# An antibody Fv against the RuvB C-terminal domain

The starting design is an antibody Fv directed at a Holliday junction DNA helicase RuvB C-terminal domain-containing protein from the Terrabacteria group. Every structure and binding outcome here is computed, and none is measured.

Target sequence: RGTPRIANRLLRRVRDFAQVRGEGGITLPLAVEALERLQVDRLGLDHIDHKLLLAIIEKFAGGPVGLETMAAVIGEEAQTIEEVYEPYLLQIGLLQRTPRGRVVTPAAYAHFEMEVPKR

Starting design: VH: QVQLVQSGAEVKKPGSSVKVSCKASGYTSFGDYINWVRQAPGQGLEYLGIINLYFGIANYNEKFKGRVTITADKSTSTAYMELSSLRSEDTAVYYCARYNLFSFLGEGAFDVWGQGTMVTVSS VL: DVVMTQSPLSLPVTLGQPASISCRSSQSLLDSDGYNLLYWFQQRPGQSPRRLIYQASNRASGVPDRFSGSGSGTDFTLKISRVEAEDVGVYYCMQTLKPQKTFGQGTKLEIK

This is the structural model for those sequences.
């Protein structure tokens, strides 16, 4: 239930951690250690994912917001947001692209313990 | 190691307001939330609301919407709960409790509680 | 609101004997990923609540292994395999499936 998408992102991060440690392979104890060290939530979201989504919710009422504005607000390079973070958020349905910019979805509000603003 | 330290006991008159603080000491991050819960004498636990300490975004129990205001000061890692138009039935111990959303398996939900703040509303 | 119903509300137990507390929710607490968003807390006399069990069955750090949680969906159980004097207090279940978090009424555990 979204597990393959989350698992693929987590697996890549665990593999990067294992390579830094010089172990080469992924074991259950290493995977547990890597997940604890990466500081990720149940959806595989890290600190930057939280900063990005919560900034859109708080500063832009859930969007729409442009890439360059997002980059400026959270202090990240636009290319990093677009290439590293955004694809996963689109894939798991927390973010959408529209002609006017990026919009946070009701699923993201629920994940962050929030109710969707009334319109 | 996060600890939550709350402000001291308060005695208030009906119709007034009270503001309780909850200071998080130790490391805090974007995923740190503070929940507010109260307990009237001899009664069970009642949820009031939640706030993200870093962004200051709050969500409330609908029962208290309009009377409760939850705010945060990021620079001091302190959450505040203000309850207005106090009634005698608002006499309770008010607790803050942490929710850390960065816990992978949900083990960060309500893992740390403040010591509680007694608020007494009497004429 | 999700209504949480505990039973019994009062539980006198002989030292060294098992104890069992039931919690039932008005709707399923399974999230879309299959996790039961149900928590158990212990409140000793004069103290703040302390988390015992997270997500129905996971024992929190520092909680003795005589405590265990089980159940799924709407029916959940907290068990104490061998009650000790320090277990006196009130036990609460809580759901976090909805933003409006709700608690059971509490179960007061006392030593006979």
């Amino acid at each position: 239930r979204g597990t393959p998408r989350i698992a693929n992102r987590l697996l890549r991060r665990v593999r990067d951690f294992a390579q830094v440690r010089g172990e080469g392979g992924i074991t259950l104890p290493l995977a547990v250690e890597a997940l604890e060290r990466l500081q990720v939530d149940r959806l595989g979201l890290d600190h930057i994912d939280h900063k990005l989504l919560l900034a859109i919710i708080e500063k832009f009422a859930g969007g729409p917001v442009g890439l360059e504005t997002m980059a400026a607000v959270i202090g990240e390079e636009a290319q990093t947001i677009e290439e590293v973070y955004e694809p996963y958020l689109l894939q798991i349905g927390l973010l959408q692209r529209t002609p006017r910019g990026r919009v946070v979805t009701p699923a993201a509000y629920a994940h962050f313990e929030m109710e969707v603003p009334k319109r | 190691q996060v600890q939550l330290v709350q402000s001291g006991a308060e005695v208030k008159k009906p119709g007034s307001s009270v503001k309780v603080s909850c200071k998080a000491s130790g490391y805090t991050s974007f995923g740190d939330y503070i929940n507010w819960v109260r307990q009237a004498p001899g009664q069970g636990l009642e949820y009031l609301g939640i706030i993200n300490l870093y962004f200051g975004i709050a969500n409330y129990n609908e029962k208290f919407k309009g009377r409760v205001t939850i705010t945060a000061d990021k620079s001091t890692s302190t959450a505040y709960m203000e309850l207005s138009s106090l009634r005698s039935e608002d006499t309770a111990v008010y607790y803050c409790a942490r929710y850390n959303l960065f816990s992978f398996l949900g083990e960060g939900a309500f893992d740390v509680w403040g010591q509680g703040t007694m608020v007494t509303v009497s004429s | 609101d999700v209504v949480m119903t505990q039973s019994p509300l009062s539980l006198p137990v002989t030292l060294g004997q098992p104890a069992s507390i039931s919690c039932r929710s008005s709707q399923s607490l399974l999230d879309s990923d299959g996790y039961n968003l149900l928590y158990w807390f212990q409140q000793r006399p004069g103290q703040s609540p302390r988390r015992l069990i997270y997500q129905a069955s996971n024992r929190a750090s520092g909680v003795p292994d005589r405590f265990s949680g089980s159940g799924s969906g709407t029916d959940f159980t907290l068990k104490i395999s061998r009650v000790e004097a320090e277990d006196v207090g009130v036990y609460y279940c809580m759901q976090t499936l909805k933003p409006q978090k709700t608690f059971g009424q509490g179960t007061k555990l006392e030593i006979k």

Binder residues carry the prefix VH or VL, and numbering is sequential along each chain.

VH Phe30 lies against target His47, VH Phe55 against target Lys51 and Leu54, and VH Ile57 against target Glu58 and Met114. CDR-H3 reaches the target loop around Gln39 to Arg42. Both chains converge on target Glu113, through VH Asn59, VH Tyr99 and VL Lys101.

Each step mutates the parent, the best design so far, and only improvements are carried forward.

## CDR-H1 and surrounding loops

How is VH p.Tyr33Phe expected to compare with the parent? Binding is likely impaired. VH Tyr33, in CDR-H1, only grazes target Leu54 and Phe112, yet removing its hydroxyl leaves no reliable model of the complex. These faint contacts do not explain the loss.

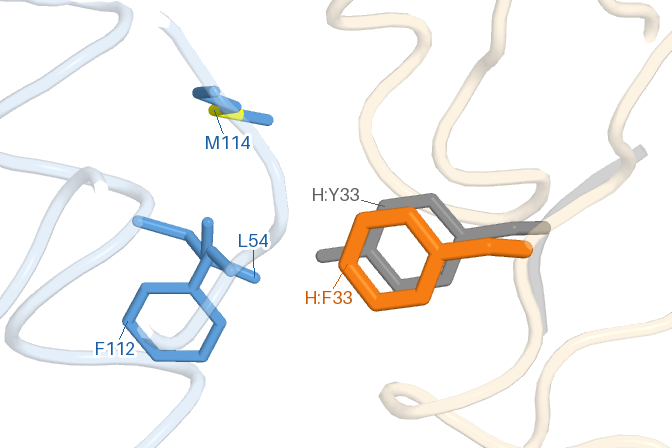
VH p.Tyr33Phe is shown near target Leu54, Phe112 and Met114, with the old side chain gray, the new one orange and target residues blue. Dashes in these pictures mark polar contacts in a single prediction; a bond that most other predictions lack is treated as absent in the text.

Does VH p.Phe30Gly improve binding? No, a regression is predicted. In CDR-H1, the VH Phe30 ring rests on target His47, whereas the glycine variant cannot be placed with confidence. Losing the ring probably costs packing and may loosen the loop.

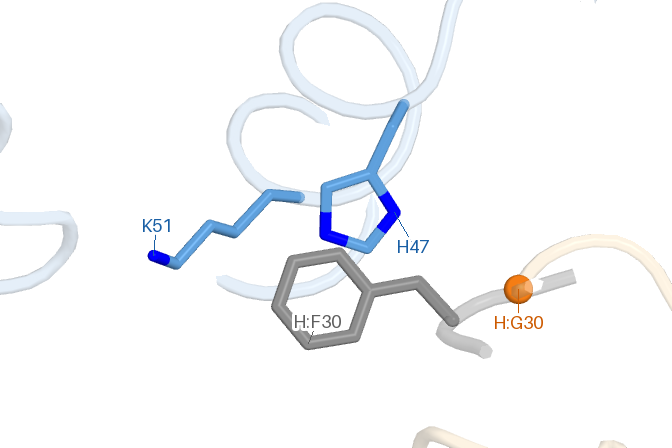
VH p.Phe30Gly is shown with target His47 and Lys51.

Should VH p.Tyr33Leu with VH p.Phe102Tyr be a priority to make? No, predicted binding falls. The first mutation removes the ring near target Leu54 and Phe112, and the second adds a hydroxyl to a CDR-H3 ring lying against target Gln39. The new pose is uncertain, and either mutation could be responsible.

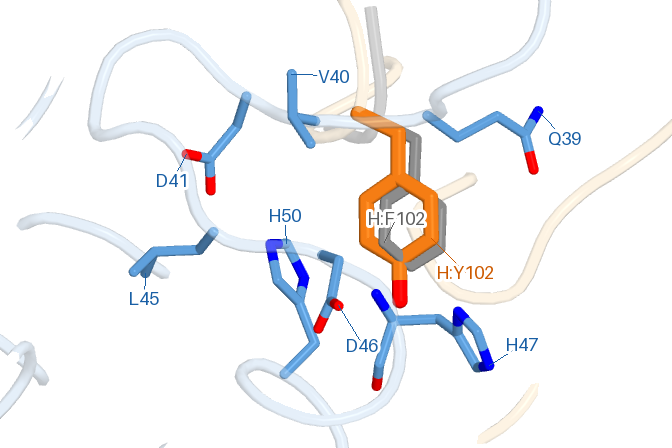
VH p.Phe102Tyr is shown with target residues including Gln39, Val40 and Asp41.

What are VH p.Asn52Pro and VL p.Tyr35Phe together likely to do to binding? They likely diminish it. Neither VH Asn52 in CDR-H2 nor VL Tyr35 in CDR-L1 touches the target consistently, and the variant has no dependable pose. Contacts offer no explanation, though proline might distort its loop.

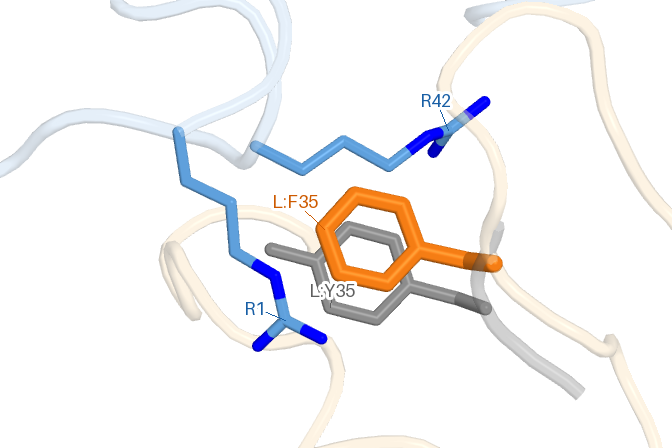
VL p.Tyr35Phe is shown with target Arg1 and Arg42.

## Around target Glu113

Would VL p.Gly34Lys with VL p.Thr96Gln give a stronger or weaker binder? Neither, as predicted binding is comparable. In CDR-L1, VL Lys34 loses glycine's glancing contact with target Arg1, while VL Gln96 in CDR-L3 begins to brush target Glu113. VH Phe104 also leaves target Leu10 and Leu35, suggesting that those contacts are dispensable.

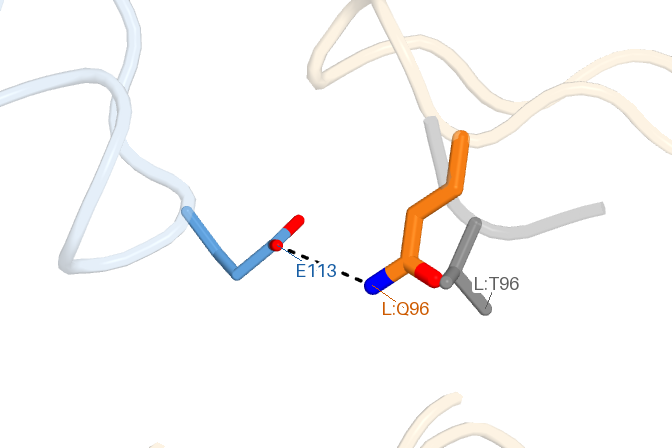
VL p.Thr96Gln is shown with target Glu113.

What outcome is expected for VH p.Tyr99Phe? Binding is likely comparable to the parent's. This CDR-H3 residue loses its hydrogen bond to target Glu113 but keeps its ring against it. The bond seems to add little, perhaps because water can replace it.

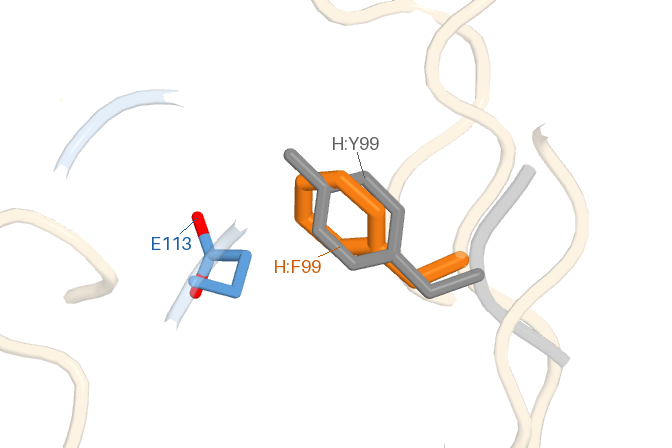
VH p.Tyr99Phe is shown with target Glu113.

Is VL p.Lys101His an improvement? No, it is a predicted regression. VL Lys101, in CDR-L3, forms a salt bridge with target Glu113, and the variant lacks a trustworthy pose. Histidine is shorter and mostly neutral, so it probably cannot sustain that pairing.

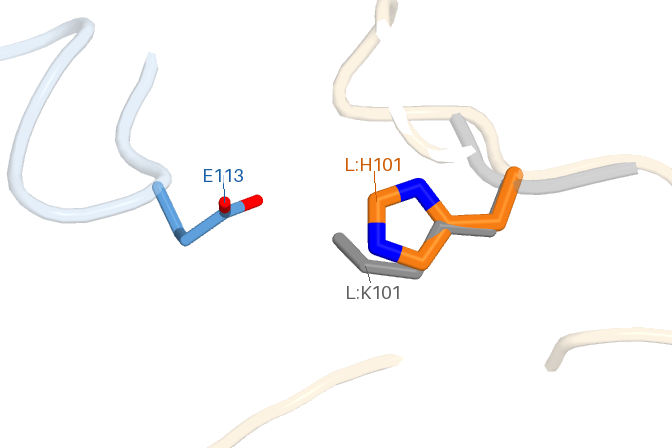
VL p.Lys101His is overlaid on the parent's pose beside target Glu113.

Does VH p.Phe30Tyr with VL p.Lys101Tyr deserve priority? No, binding is expected to fall. The pair adds a hydroxyl to the ring on target His47 and removes the charge facing target Glu113, leaving the placement uncertain. A lost salt bridge would fit the previous step, but the two effects cannot be separated.

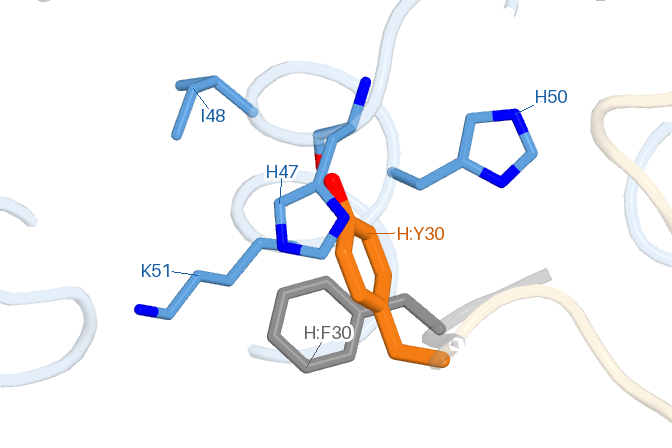
VH p.Phe30Tyr is overlaid on the parent's pose near target His47, Ile48, His50 and Lys51.

What is VH p.Asn59Gly likely to do to binding? It likely weakens it. VH Asn59, in CDR-H2, hydrogen-bonds to the backbone of target Glu113. Glycine has no side chain to do so and adds flexibility, either of which may explain why no convincing pose emerges.

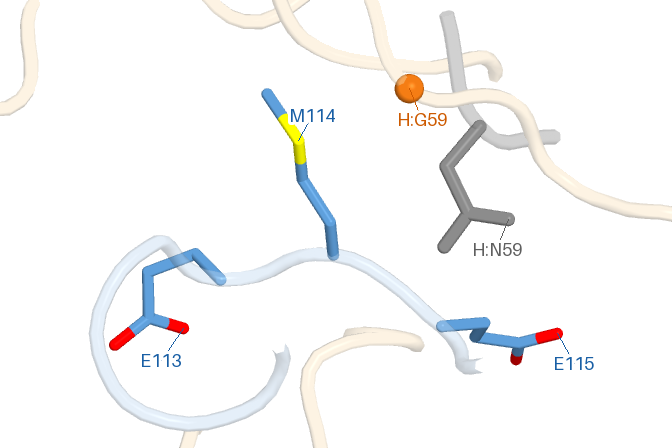
VH p.Asn59Gly is shown with target Glu113, Met114 and Glu115.

## The target's Val40 loop and Leu54 patch

Would VH p.Ser103His make a stronger or weaker binder? Neither, according to the prediction. In CDR-H3, a slight touch on target Arg42 gives way to a hydrogen bond between the backbones of VH His103 and target Val40. A new hydrogen bond need not bring a net gain, and the starting design remains the parent.

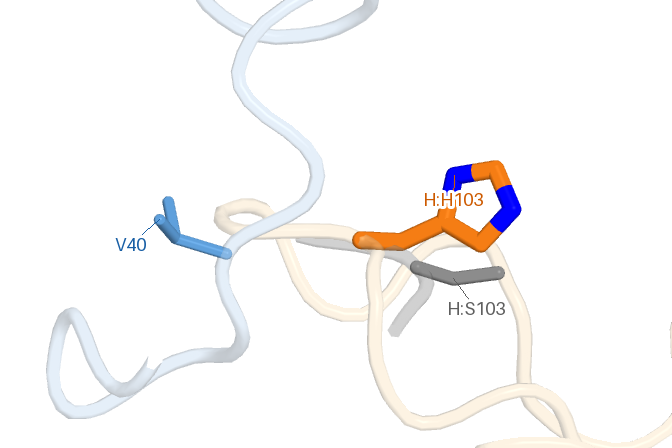
VH p.Ser103His is shown with target Val40.

How is VH p.Ile57Val expected to compare with the parent? Binding likely improves, and this becomes the new parent. The smaller CDR-H2 side chain keeps target Glu58 and Met114 and adds target Leu54, perhaps by letting the loop settle closer. VH Asn59 shifts its hydrogen bond from the backbone of target Glu113 to that of target Glu115, and VH Phe104 leaves target Leu10.

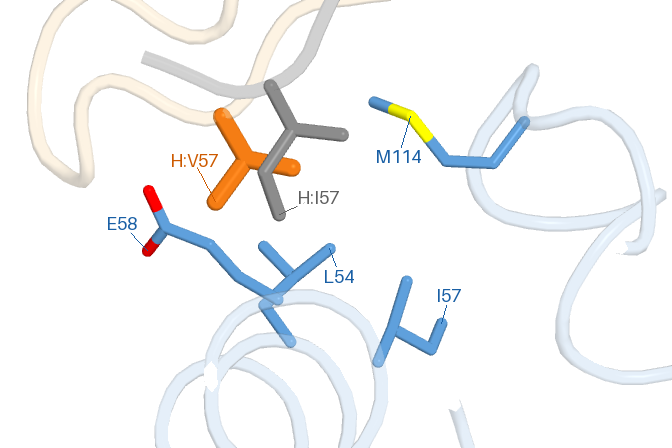
VH p.Ile57Val is shown with target Leu54, Ile57, Glu58 and Met114.

Does VH p.Tyr33Gly improve binding? No, a large regression is predicted. VH Tyr33 only skims target Leu54, Phe112 and Met114, yet with glycine the complex cannot be modelled reliably. The ring may fill space or brace neighboring loops more than its contacts suggest.

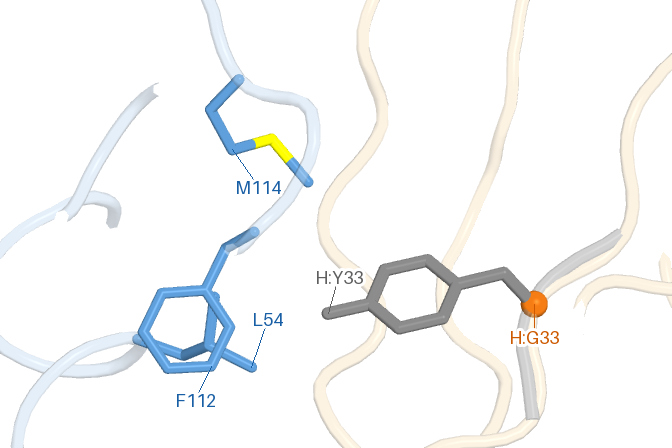
VH p.Tyr33Gly is overlaid on the parent's pose near target Leu54, Phe112 and Met114.

Should VH p.Tyr33Phe with VL p.Gln100Lys be a priority? Yes, predicted binding rises, and both mutations join the parent. VH Phe33 now sits against target Phe112, which tyrosine only grazes. In CDR-L3, VL Lys100 loses glutamine's hydrogen bond to target Glu115 but stays against it, bringing positive charge to an acidic stretch.

Elsewhere, VH Asn52 meets target Leu54, and VL Lys101 adds packing against target Glu113 and a hydrogen bond to its backbone. VH Ile50 leaves that glutamate, and a like-charge approach between VH Glu62 and target Glu115 disappears. Since VH p.Tyr33Phe alone fares worse in the starting design, the gain may depend on VL Lys100 or the VH Val57 background. Neither new mutation can take sole credit.

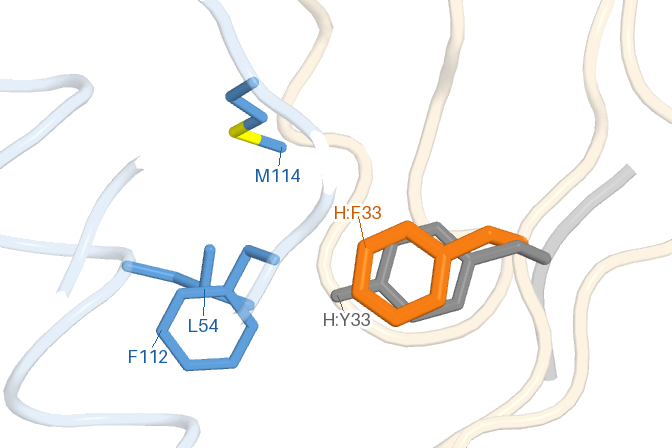
VH p.Tyr33Phe is shown with target Leu54, Phe112 and Met114.

What is VH p.Phe102Leu likely to do to binding? It likely enhances it greatly, and the mutation is carried forward. The CDR-H3 phenylalanine spans target Gln39, Val40 and Asp41, while leucine keeps only the last. New packing appears farther away: VH Glu62 on target Lys118, VL Tyr35 on target Arg1 and VL Pro99 on target Ala110. Less bulk against this loop may let the whole Fv seat better.

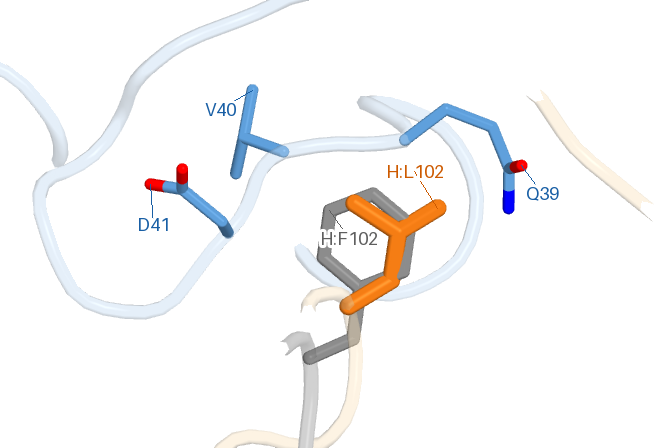
VH p.Phe102Leu is shown with target Gln39, Val40 and Asp41.

## Along the target helix from His47 to Glu58

Would VH p.Phe30Leu give a stronger or weaker binder? A much weaker one is predicted. In this parent, VH Phe30 nestles among target Gln39, Asp46, His47 and His50, while the leucine variant has no reliable placement. A flat aromatic ring probably suits the histidines better than a branched side chain does.

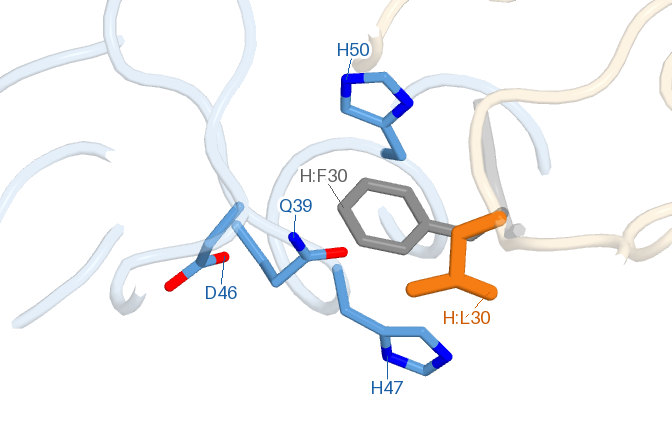
VH p.Phe30Leu is overlaid on the parent's pose near target Gln39, Asp46, His47 and His50.

What outcome is expected for VH p.Val57Tyr? Binding is likely to be severely impaired. Valine fits against target Leu54, Glu58 and Met114, and tyrosine leaves the pose in doubt. Together with valine's advantage over isoleucine, this suggests that room here is limited.

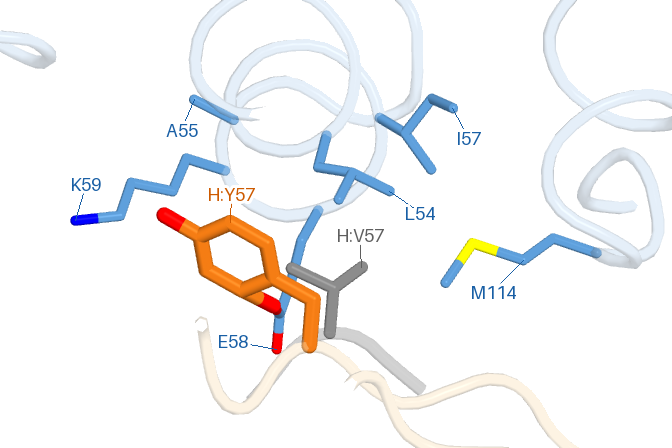
VH p.Val57Tyr is shown with target residues including Leu54, Glu58 and Met114.

Is VH p.Phe30Tyr with VL p.Asp33Asn an improvement? No, the predicted regression is large. VH Tyr30 keeps target His47 but trades target Gln39, Asp46 and His50 for packing and a hydrogen bond with target Lys51. In CDR-L1, neutral VL Asn33 loses the salt bridge to target Arg42 and rests on target Arg1.

VH Tyr54 also loses its hydrogen bond and packing with target His47, and VH Asn52 leaves target Leu54. New contacts from VH Phe33, Phe55 and Val57 to target Met114, Ala55 and Ile57, respectively, apparently do not compensate. Either mutation could drive this rearrangement.

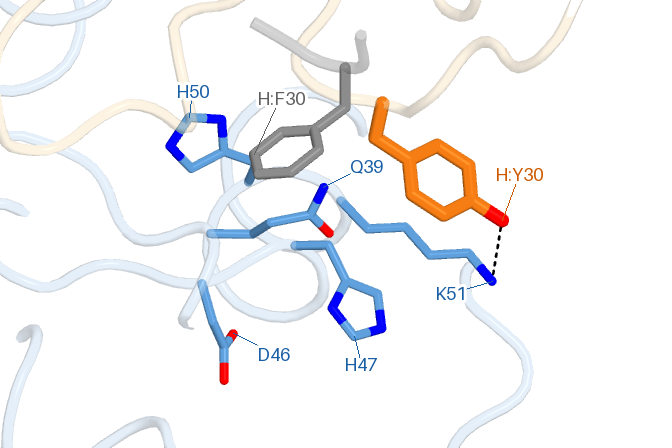
VH p.Phe30Tyr is shown with target Gln39, Asp46, His47, His50 and Lys51.

## The whole interface

The best design carries VH p.Tyr33Phe, VH p.Ile57Val, VH p.Phe102Leu and VL p.Gln100Lys. Its interface is modelled confidently, and it is predicted to bind far better than the starting design.

Final design: VH: QVQLVQSGAEVKKPGSSVKVSCKASGYTSFGDFINWVRQAPGQGLEYLGIINLYFGVANYNEKFKGRVTITADKSTSTAYMELSSLRSEDTAVYYCARYNLLSFLGEGAFDVWGQGTMVTVSS VL: DVVMTQSPLSLPVTLGQPASISCRSSQSLLDSDGYNLLYWFQQRPGQSPRRLIYQASNRASGVPDRFSGSGSGTDFTLKISRVEAEDVGVYYCMQTLKPKKTFGQGTKLEIK

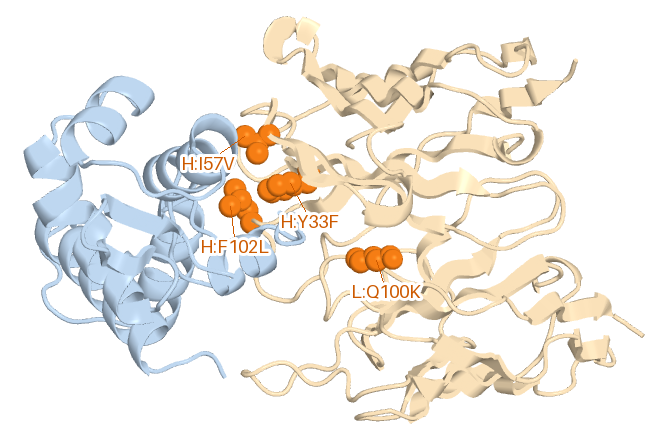
The final complex is shown with the target pale blue, the binder pale orange and the mutated side chains as orange spheres.

Along the target helix, the predictions favor VH Phe30 against the histidines and a compact hydrophobic residue, VH Val57, beside target Leu54 and Met114. They prefer leucine to phenylalanine at VH 102, next to target Asp41. Near target Phe112 they favor a ring at VH 33, with phenylalanine coming out ahead only alongside VH Val57 and VL Lys100.

At the target's acidic Glu113 to Glu115 stretch, they favor positive VL Lys101 and the hydrogen-bonding amide of VH Asn59, while the VH Tyr99 hydroxyl appears optional. Keeping VL Asp33 opposite target Arg42 seems prudent, although no step isolates it.

The predictions argue against glycine at VH 30, 33 or 59, a bulky ring at VH 57, and replacing VH Phe30 or VL Lys101.